# Fitting a minibinder to a Thermus scotoductus adhesin domain-containing protein

A methionine stands among glycine-rich strands at the binding site of this target, an adhesin domain-containing protein from Thermus scotoductus. Leucines, arginines and a lysine share the site.

Target sequence: MWSPWWDPGAGKRRHEELLLEAEGGGVVLEGGIPVYRVSLGEGRLRVPEGAEVLLLAKGSHVELAGVLLKGRALGANLEGDGLLGLDLALSGGNLEAGLFLRDGEHRLEVRAGNAELRFLPGSDLEVEAQVRLGGLEVAGPWRQVAAPGGRRWSLGEGKAKLGARVAMGNLELEA

Starting 64-residue minibinder: MMRLKRKYISENGAEITITIRENEKEPGEIKSVNYEIESETDVDYDEVIEFGEEVAEEFRRLSQ

The predicted pose of the binder on its target:
């Protein structure tokens, strides 16, 4: 019985935000083992399921799975699978993401580019979508929410909120 | 069915091409906007968007 002492702070650990900086090349990030800070031109990393990832990407192709994604990307192609959250600003490039949103507030801002958002079964959200210059396509069992401008759709009870805006380019919401 | 394609060479020498396609079901409305950039230097996406707005204005004028 040499370790009977319980650290009273052990259950109070905070989730740490992973900073990922990517410039050039391809990066694949999957839920798995914690990683605190990584700079990659190319490679594969594993992080915990549900980790918050702060992405700073430039001129790169990045694949992420099972994380809450936030940050900024410039001239980048991003692929997400089973993302649990989104708070992303993309300036030039493309986002193709499978999302599973059930709570919280989420945001996507695209200045110039394309975003294809695929909402996994069981997602529970209300999305407000705006495309200033380009096309908006909404496909699947969405319910359109009465609102000025008619730019809101929901799945489930609308518990999560997503604001998606594209200044120039195309937005697709698929469920 | 109108398709408008225009090219601009930025101050940094970036070659920006924008293509706007008309919505088949709603004449005069935009279905999609795509851009292509050829550049050896960093791209100013505010400039890309500004050019896109100019092409869109031309698209609307031509679709009257």
């Amino acid at each position: 019985m040499w370790s009977p002492w319980w650290d009273p702070g052990a259950g109070k650990r905070r989730h740490e935000e992973l900073l990922l900086e990517a410039e050039g090349g391809g990066v694949v990030l999957e839920g798995g083992i914690p990683v605190y800070r990584v700079s990659l031109g190319e490679g594969r990393l594993r992080v915990p399921e549900g980790a918050e990832v702060l992405l700073l990407a430039k001129g790169s192709h990045v694949e992420l799975a099972g994380v809450l994604l936030k940050g900024r990307a410039l001239g980048a192609n991003l692929e997400g699978d089973g993302l649990l959250g989104l708070d992303l600003a993309l300036s030039g490039g493309n986002l193709e993401a499978g999302l599973f949103l059930r709570d919280g507030e989420h945001r996507l801002e695209v200045r110039a580019g394309n975003a294809e958002l695929r909402f996994l079964p069981g997602s529970d959200l209300e999305v407000e979508a705006q495309v200033r210059l380009g096309g908006l396509e909404v496909a699947g069992p969405w319910r359109q929410v009465a609102a000025p401008g008619g730019r809101r759709w929901s799945l489930g009870e609308g518990k999560a909120k997503l604001g998606a805006r594209v200044a120039m380019g195309n937005l697709e919401l698929e469920a | 069915m109108m398709r408008l394609k225009r090219k601009y060479i930025s101050e940094n020498g970036a070659e920006i091409t924008i293509t706007i396609r008309e919505n088949e079901k709603e004449p005069g409305e935009i279905k999609s906007v795509n851009y292509e950039i050829e550049s050896e230097t960093d791209v100013d996406y505010d400039e890309v968007i500004e050019f896109g707005e100019e092409v869109a204005e031309e698209f609307r004028r031509l679709s009257q």

All structures and outcomes here come from computation, not measurement. Each mutant carries substitutions in the working design, meaning the best binder so far, and is compared with it.

## 1. Ile49 to Met

Is Ile49 to Met affinity-enhancing, affinity-reducing or neutral? It is predicted to be affinity-reducing. Ile49, on the binder's helix, rests against the target's Arg111 and Ala112. The mutant cannot be placed reliably on the target, so its contacts offer no explanation. Ile49 stays.

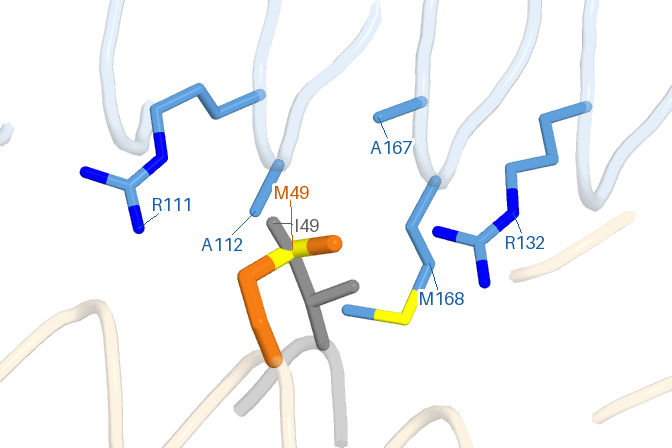
Ile49 to Met near target Arg111 and Ala112, with the old side chain gray, the new one orange and target residues blue. Dashes in these pictures mark polar contacts in a single prediction; the text follows the consensus of the predictions, so the two can differ.

## 2. Tyr45 to Ser

Is binding lost with Tyr45 to Ser? Yes, predicted binding declines. This helix tyrosine covers the target's Leu74, Ser91 and Gly92. Serine is probably too small to span that patch, though the mutant's placement is uncertain. Tyr45 stays.

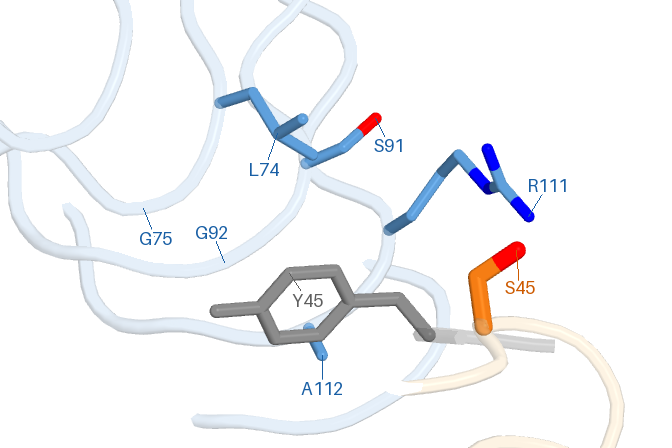
Tyr45 to Ser, overlaid on the earlier pose, near target Leu74, Ser91 and Gly92.

## 3. Ile20 to Phe, Lys31 to Gly, Val33 to Ala, Glu40 to Asp

Would these substitutions help or hurt the interaction? They are predicted to help. On strand 2, Phe20 reaches the target's Leu133 and Met168, where Ile20 has no lasting contact. On strand 3, Gly31 replaces lysine's glancing contacts with a backbone-to-backbone hydrogen bond to target Gly135. Ala33 keeps the backbone bond to target Asn170 but lies against Gly169 instead of Leu133, Gly134 and Met168. Loop position 40 makes no steady contact either way.

Elsewhere, binder Ile30, Tyr35 and Ile49 gain contacts with target Leu133, Gly113 and Met168, respectively. Smaller side chains may let strand 3 settle closer while phenylalanine takes over the hydrophobic packing, but no single substitution can be credited. All four enter the working design.

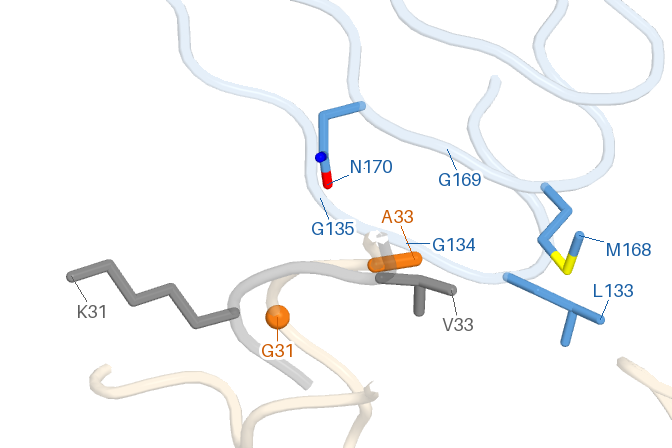
Val33 to Ala and Lys31 to Gly near target Gly135, Gly169 and Asn170.

## 4. Ile49 to Met in the new background

What is the predicted effect of Ile49 to Met on binding now? Positive. Methionine keeps isoleucine's contacts with target Arg111, Ala112 and Met168 and adds Ala167. Its longer, flexible chain seems to suit the remodelled interface, and the contrast with mutant 1 shows how a substitution's value depends on its surroundings. Met49 is carried forward.

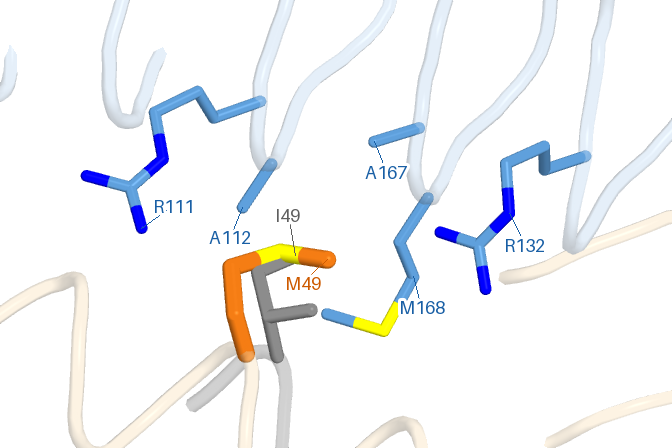
Ile49 to Met near target Arg111, Ala112, Ala167 and Met168.

## 5. Met49 to Phe

What would you expect Met49 to Phe to do to binding strength? It is expected to weaken it greatly. Phenylalanine still meets target Arg111, Ala167 and Met168 but loses Ala112. That small change hardly explains the drop; a rigid ring may fit poorly where methionine can bend. Met49 stays.

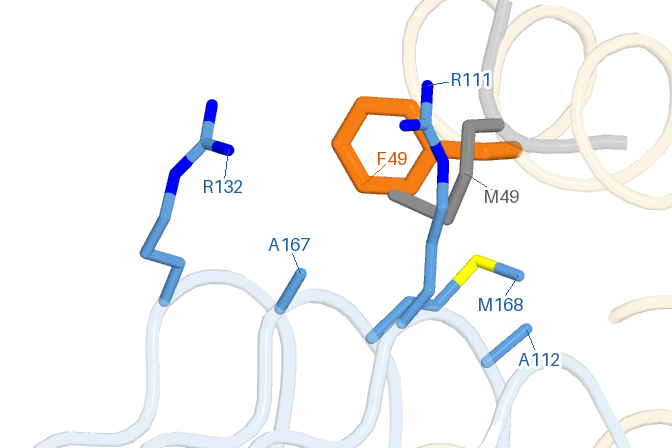
Met49 to Phe near target Arg111, Ala112, Ala167 and Met168.

## 6. Ala56 to Thr

Does the Ala56 to Thr mutant hold the target more tightly? Seemingly not; its predicted grip loosens sharply. Ala56, on the helix, sits against target Leu133, and the mutant finds no dependable binding position. Threonine's branched, polar side chain may crowd this spot, and it also suits helices less well. Ala56 stays.

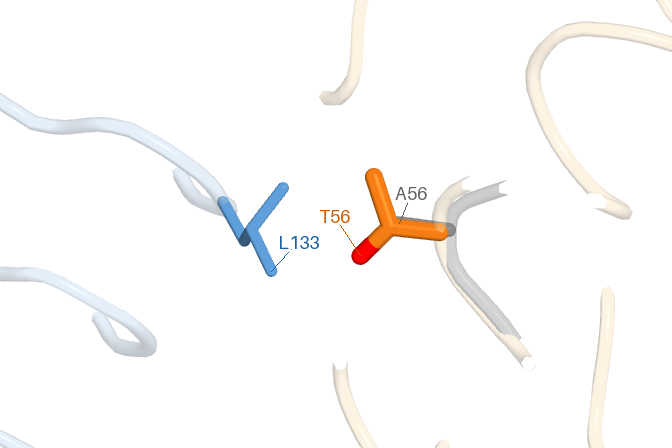
Ala56 to Thr, overlaid on the earlier pose, beside target Leu133.

## 7. Phe20 to Val, Ala33 to Ile, Tyr35 to Ile, Met49 to Ile

Does this combination enhance affinity, reduce it or leave it alone? It greatly reduces predicted affinity. Val20 loses the ring's contacts with target Leu133 and Met168. Ile33 keeps its backbone bond but trades target Gly169 for Leu133, Gly134 and Met168. On strand 3, Ile35 touches target Ala112 and Met168 without tyrosine's hydrogen bonds. Ile49 loses target Ala112 and Ala167, and binder Ile30 leaves Leu133.

Reversing the pairing of a large residue 20 with a small residue 33 may contribute, but the effects cannot be separated. None is kept.

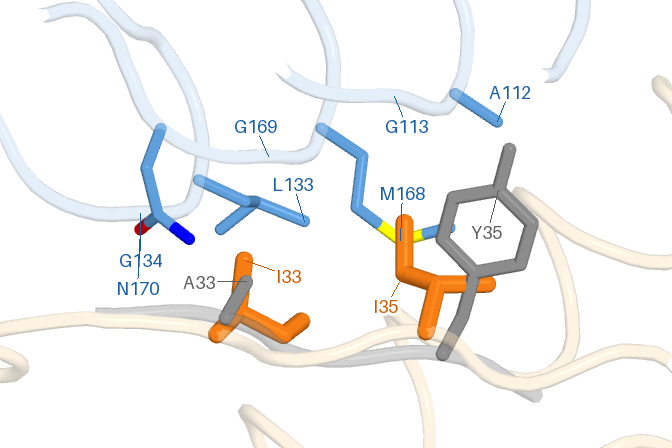
Ala33 to Ile and Tyr35 to Ile near target Ala112, Leu133, Met168 and Asn170.

## 8. Ile18 to Val, Tyr35 to Ala, Asp42 to Glu, Glu53 to Arg

Is binding lost with this set? No, it is predicted to be preserved. Val18, on strand 2, retains the contact with target Met168. Ala35 only grazes Met168, giving up tyrosine's packing and its hydrogen bonds to the target backbone at Gly93 and Ala112. The salt bridges from loop residue 42 to target Lys58 and from helix residue 53 to target Arg132 also vanish. These polar contacts may be worth little, or gains may offset losses. The working design is unchanged.

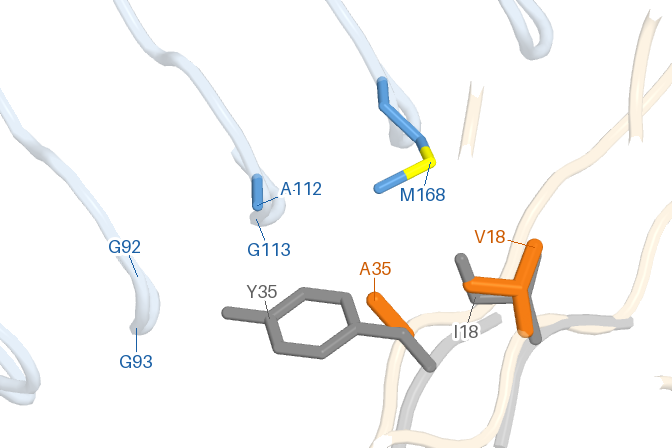
Tyr35 to Ala and Ile18 to Val near target Gly93, Ala112 and Met168.

## 9. Phe20 to Tyr, Ser32 to Val, Ala33 to Leu, Met49 to Val

Would these four help or hurt? They are predicted to hurt badly. In the working design, Phe20, Ala33 and Met49 pack around target Met168 and Gly169, while Ser32, on strand 3, just brushes the target. The mutant has no trustworthy placement. Leucine might crowd the strand and valine at 49 might fall short, but neither is tested alone. The set is dropped.

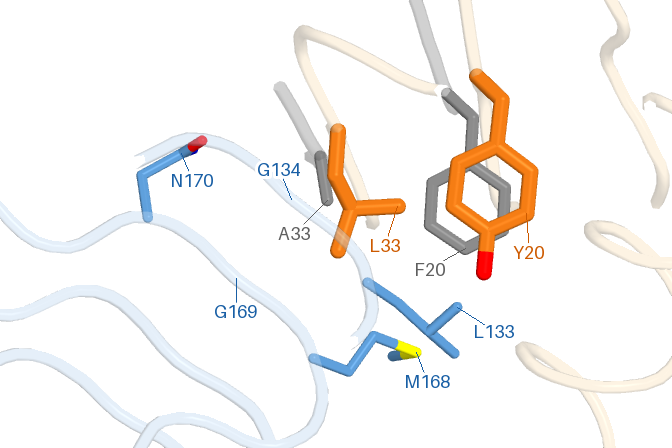
Ala33 to Leu and Phe20 to Tyr near target Leu133, Met168 and Gly169.

## 10. Gly31 to Tyr

In brief, what is the computed effect of Gly31 to Tyr on binding? Strongly negative. Both residues make the backbone bond to target Gly135, so the contacts do not explain it. Glycine may allow a backbone shape or close approach that tyrosine strains. Gly31 stays.

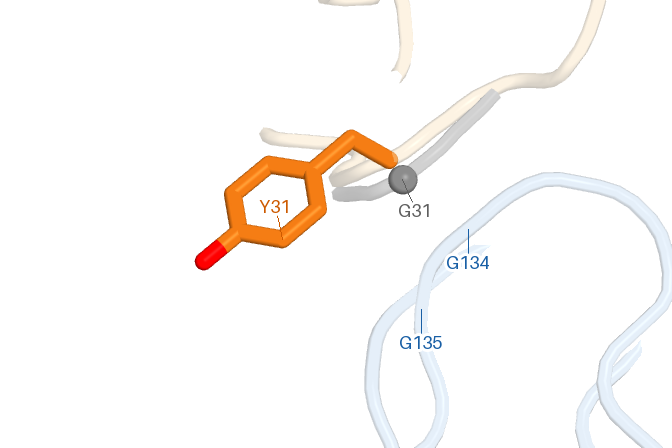
Gly31 to Tyr beside target Gly134 and Gly135.

## 11. Tyr35 to Val

What, if anything, should Tyr35 to Val do to binding? It is expected to strengthen it. Valine abandons tyrosine's hydrogen bonds and packing around target Gly93, Ala112 and Gly113, and leans on Met168 instead. Binder Tyr45 gains a backbone hydrogen bond to target Arg111, while binder Met49 loses its contact with Ala112. A compact, strand-favoring hydrophobic residue apparently suits this spot better than a ring. Val35 joins the working design.

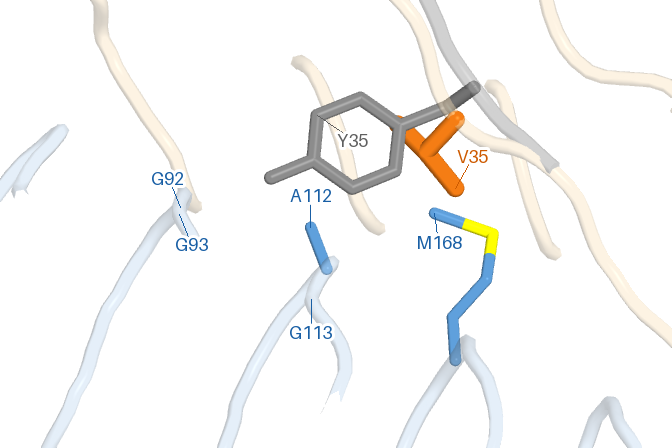
Tyr35 to Val near target Gly93, Ala112, Gly113 and Met168.

## 12. Val35 to Ile

Does the Val35 to Ile mutant hold on more tightly? Seemingly not; its modelled grip stays similar. Isoleucine keeps target Met168 and adds Ala112. Both side chains are branched and hydrophobic, which probably makes them interchangeable here and suggests that mutant 7 suffers from its other substitutions. Val35 stays.

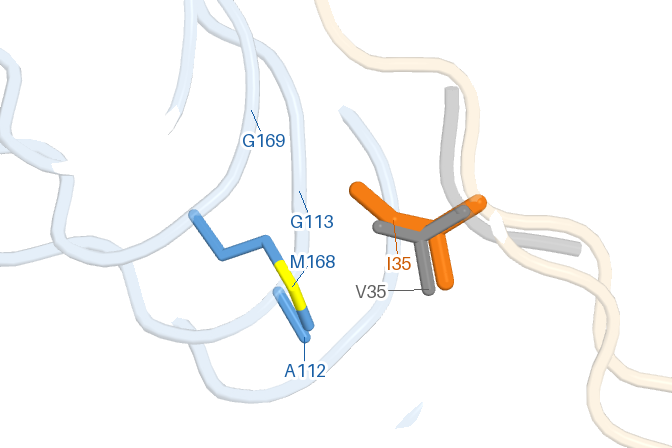
Val35 to Ile near target Ala112 and Met168.

## 13. Val35 to Phe

How would you classify Val35 to Phe: enhancing, reducing or neutral? It is computed to reduce affinity. The ring adds target Ala112, Gly113 and Gly169 to the Met168 contact. Binder Met49 regains Ala112, and binder Tyr45 picks up target Gly75 but loses its backbone bond to Arg111. That bond is also absent with Tyr35, so a ring here may shift the helix unfavorably despite touching more of the target. Val35 stays.

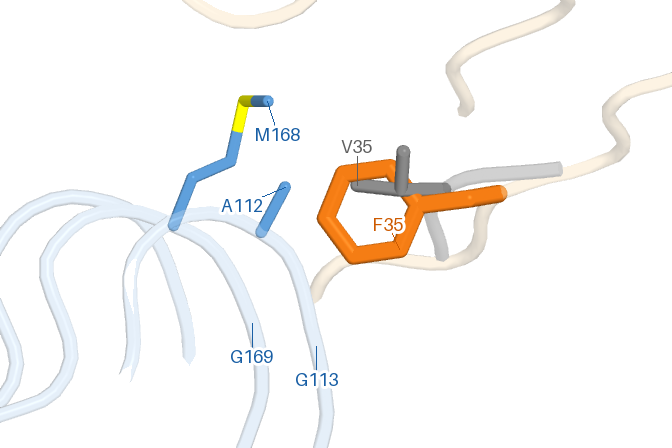
Val35 to Phe near target Ala112, Gly113, Met168 and Gly169.

## 14. Arg60 to Phe

Is binding lost with Arg60 to Phe? No, predicted binding holds. This helix arginine only skims target Leu133, and phenylalanine makes no consistent contact, so the position seems peripheral. Arg60 stays.

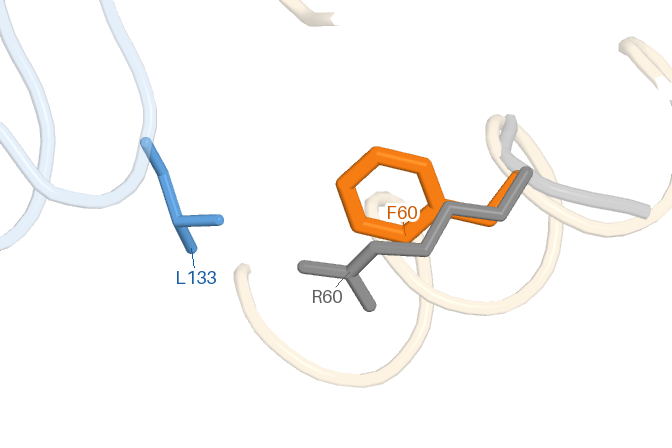
Arg60 to Phe near target Leu133.

## 15. Phe20 to His, Ile30 to Val, Ala33 to Ser, Tyr45 to Leu

Would this group help or hurt the interaction? It is predicted to hurt severely, and the mutant's position on the target is unresolved. Histidine and serine bring polarity to positions that pack against target Leu133, Met168 and Gly169. Valine shortens the loop residue lying on target Leu133 and Gly134, and leucine removes the ring over target Leu74. Any of these could matter, and none is kept.

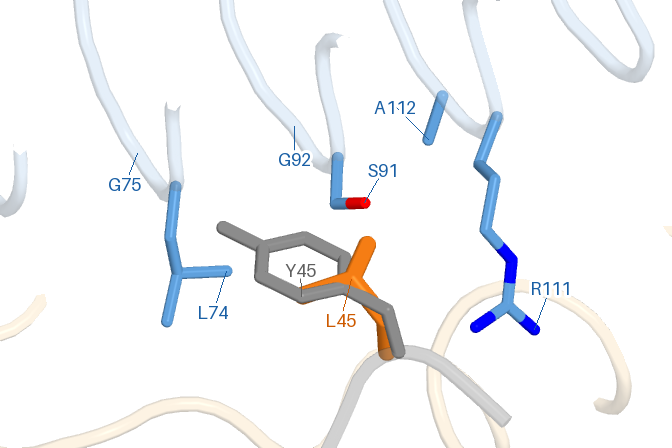
Tyr45 to Leu near target Leu74, Ser91, Gly92 and Arg111.

## 16. Met49 to Leu

What is the predicted effect of Met49 to Leu on binding? Neutral. Both residues meet target Arg111, Ala167 and Met168, while binder Tyr45 exchanges its bond to target Arg111 for one to the backbone of Ser91. Leucine appears to fill much the same space. Met49 stays.

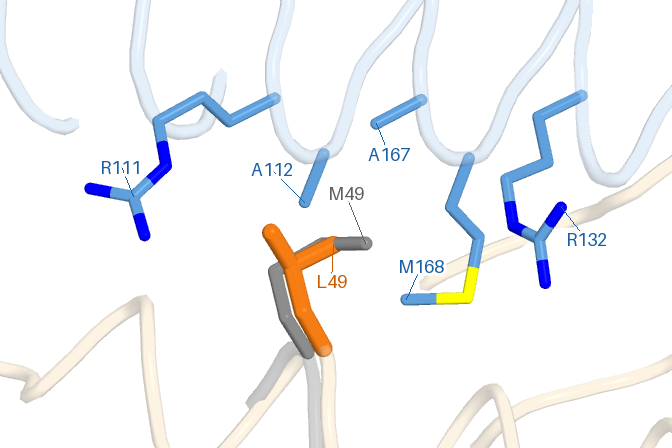
Met49 to Leu near target Arg111, Ala167 and Met168.

## What this target wants from a binder

The best design is mutant 11, predicted to bind far better than the start. It carries Phe20, Gly31, Ala33, Val35, Asp40 and Met49.

Final sequence: MMRLKRKYISENGAEITITFRENEKEPGEIGSANVEIESDTDVDYDEVMEFGEEVAEEFRRLSQ

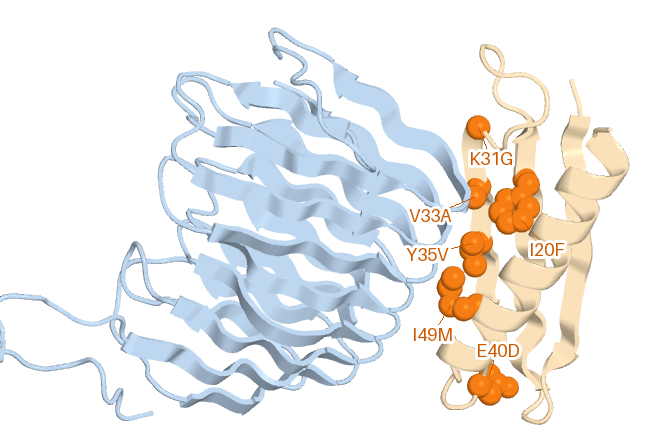
The final complex, with the target pale blue, the binder pale orange and side chains that differ from the start as orange spheres.

The predictions favor a binder strand that hydrogen-bonds through its backbone to target Gly135 and Asn170, with glycine at 31 and probably a small residue at 33. They also favor hydrophobic cover for target Met168 and Leu133: valine or isoleucine at 35, methionine or leucine at 49 in the remodelled interface, and alanine at 56. Binder Ile18, Phe20 and Ile30 complete that cover, though they are varied only in combinations.

On the helix, Tyr45 is favored over target Leu74, Ser91 and Gly92. Binder Asp42, Asp46 and Glu53 pair with target Lys58, Arg111 and Arg132, respectively, but the first and last bridges may be dispensable and Asp46 is untested.

The predictions disfavor aromatic rings at 31, 35 and 49, serine at 45 and threonine at 56. Less certainly, they argue against bulk at 33 and a smaller or more polar residue at 20.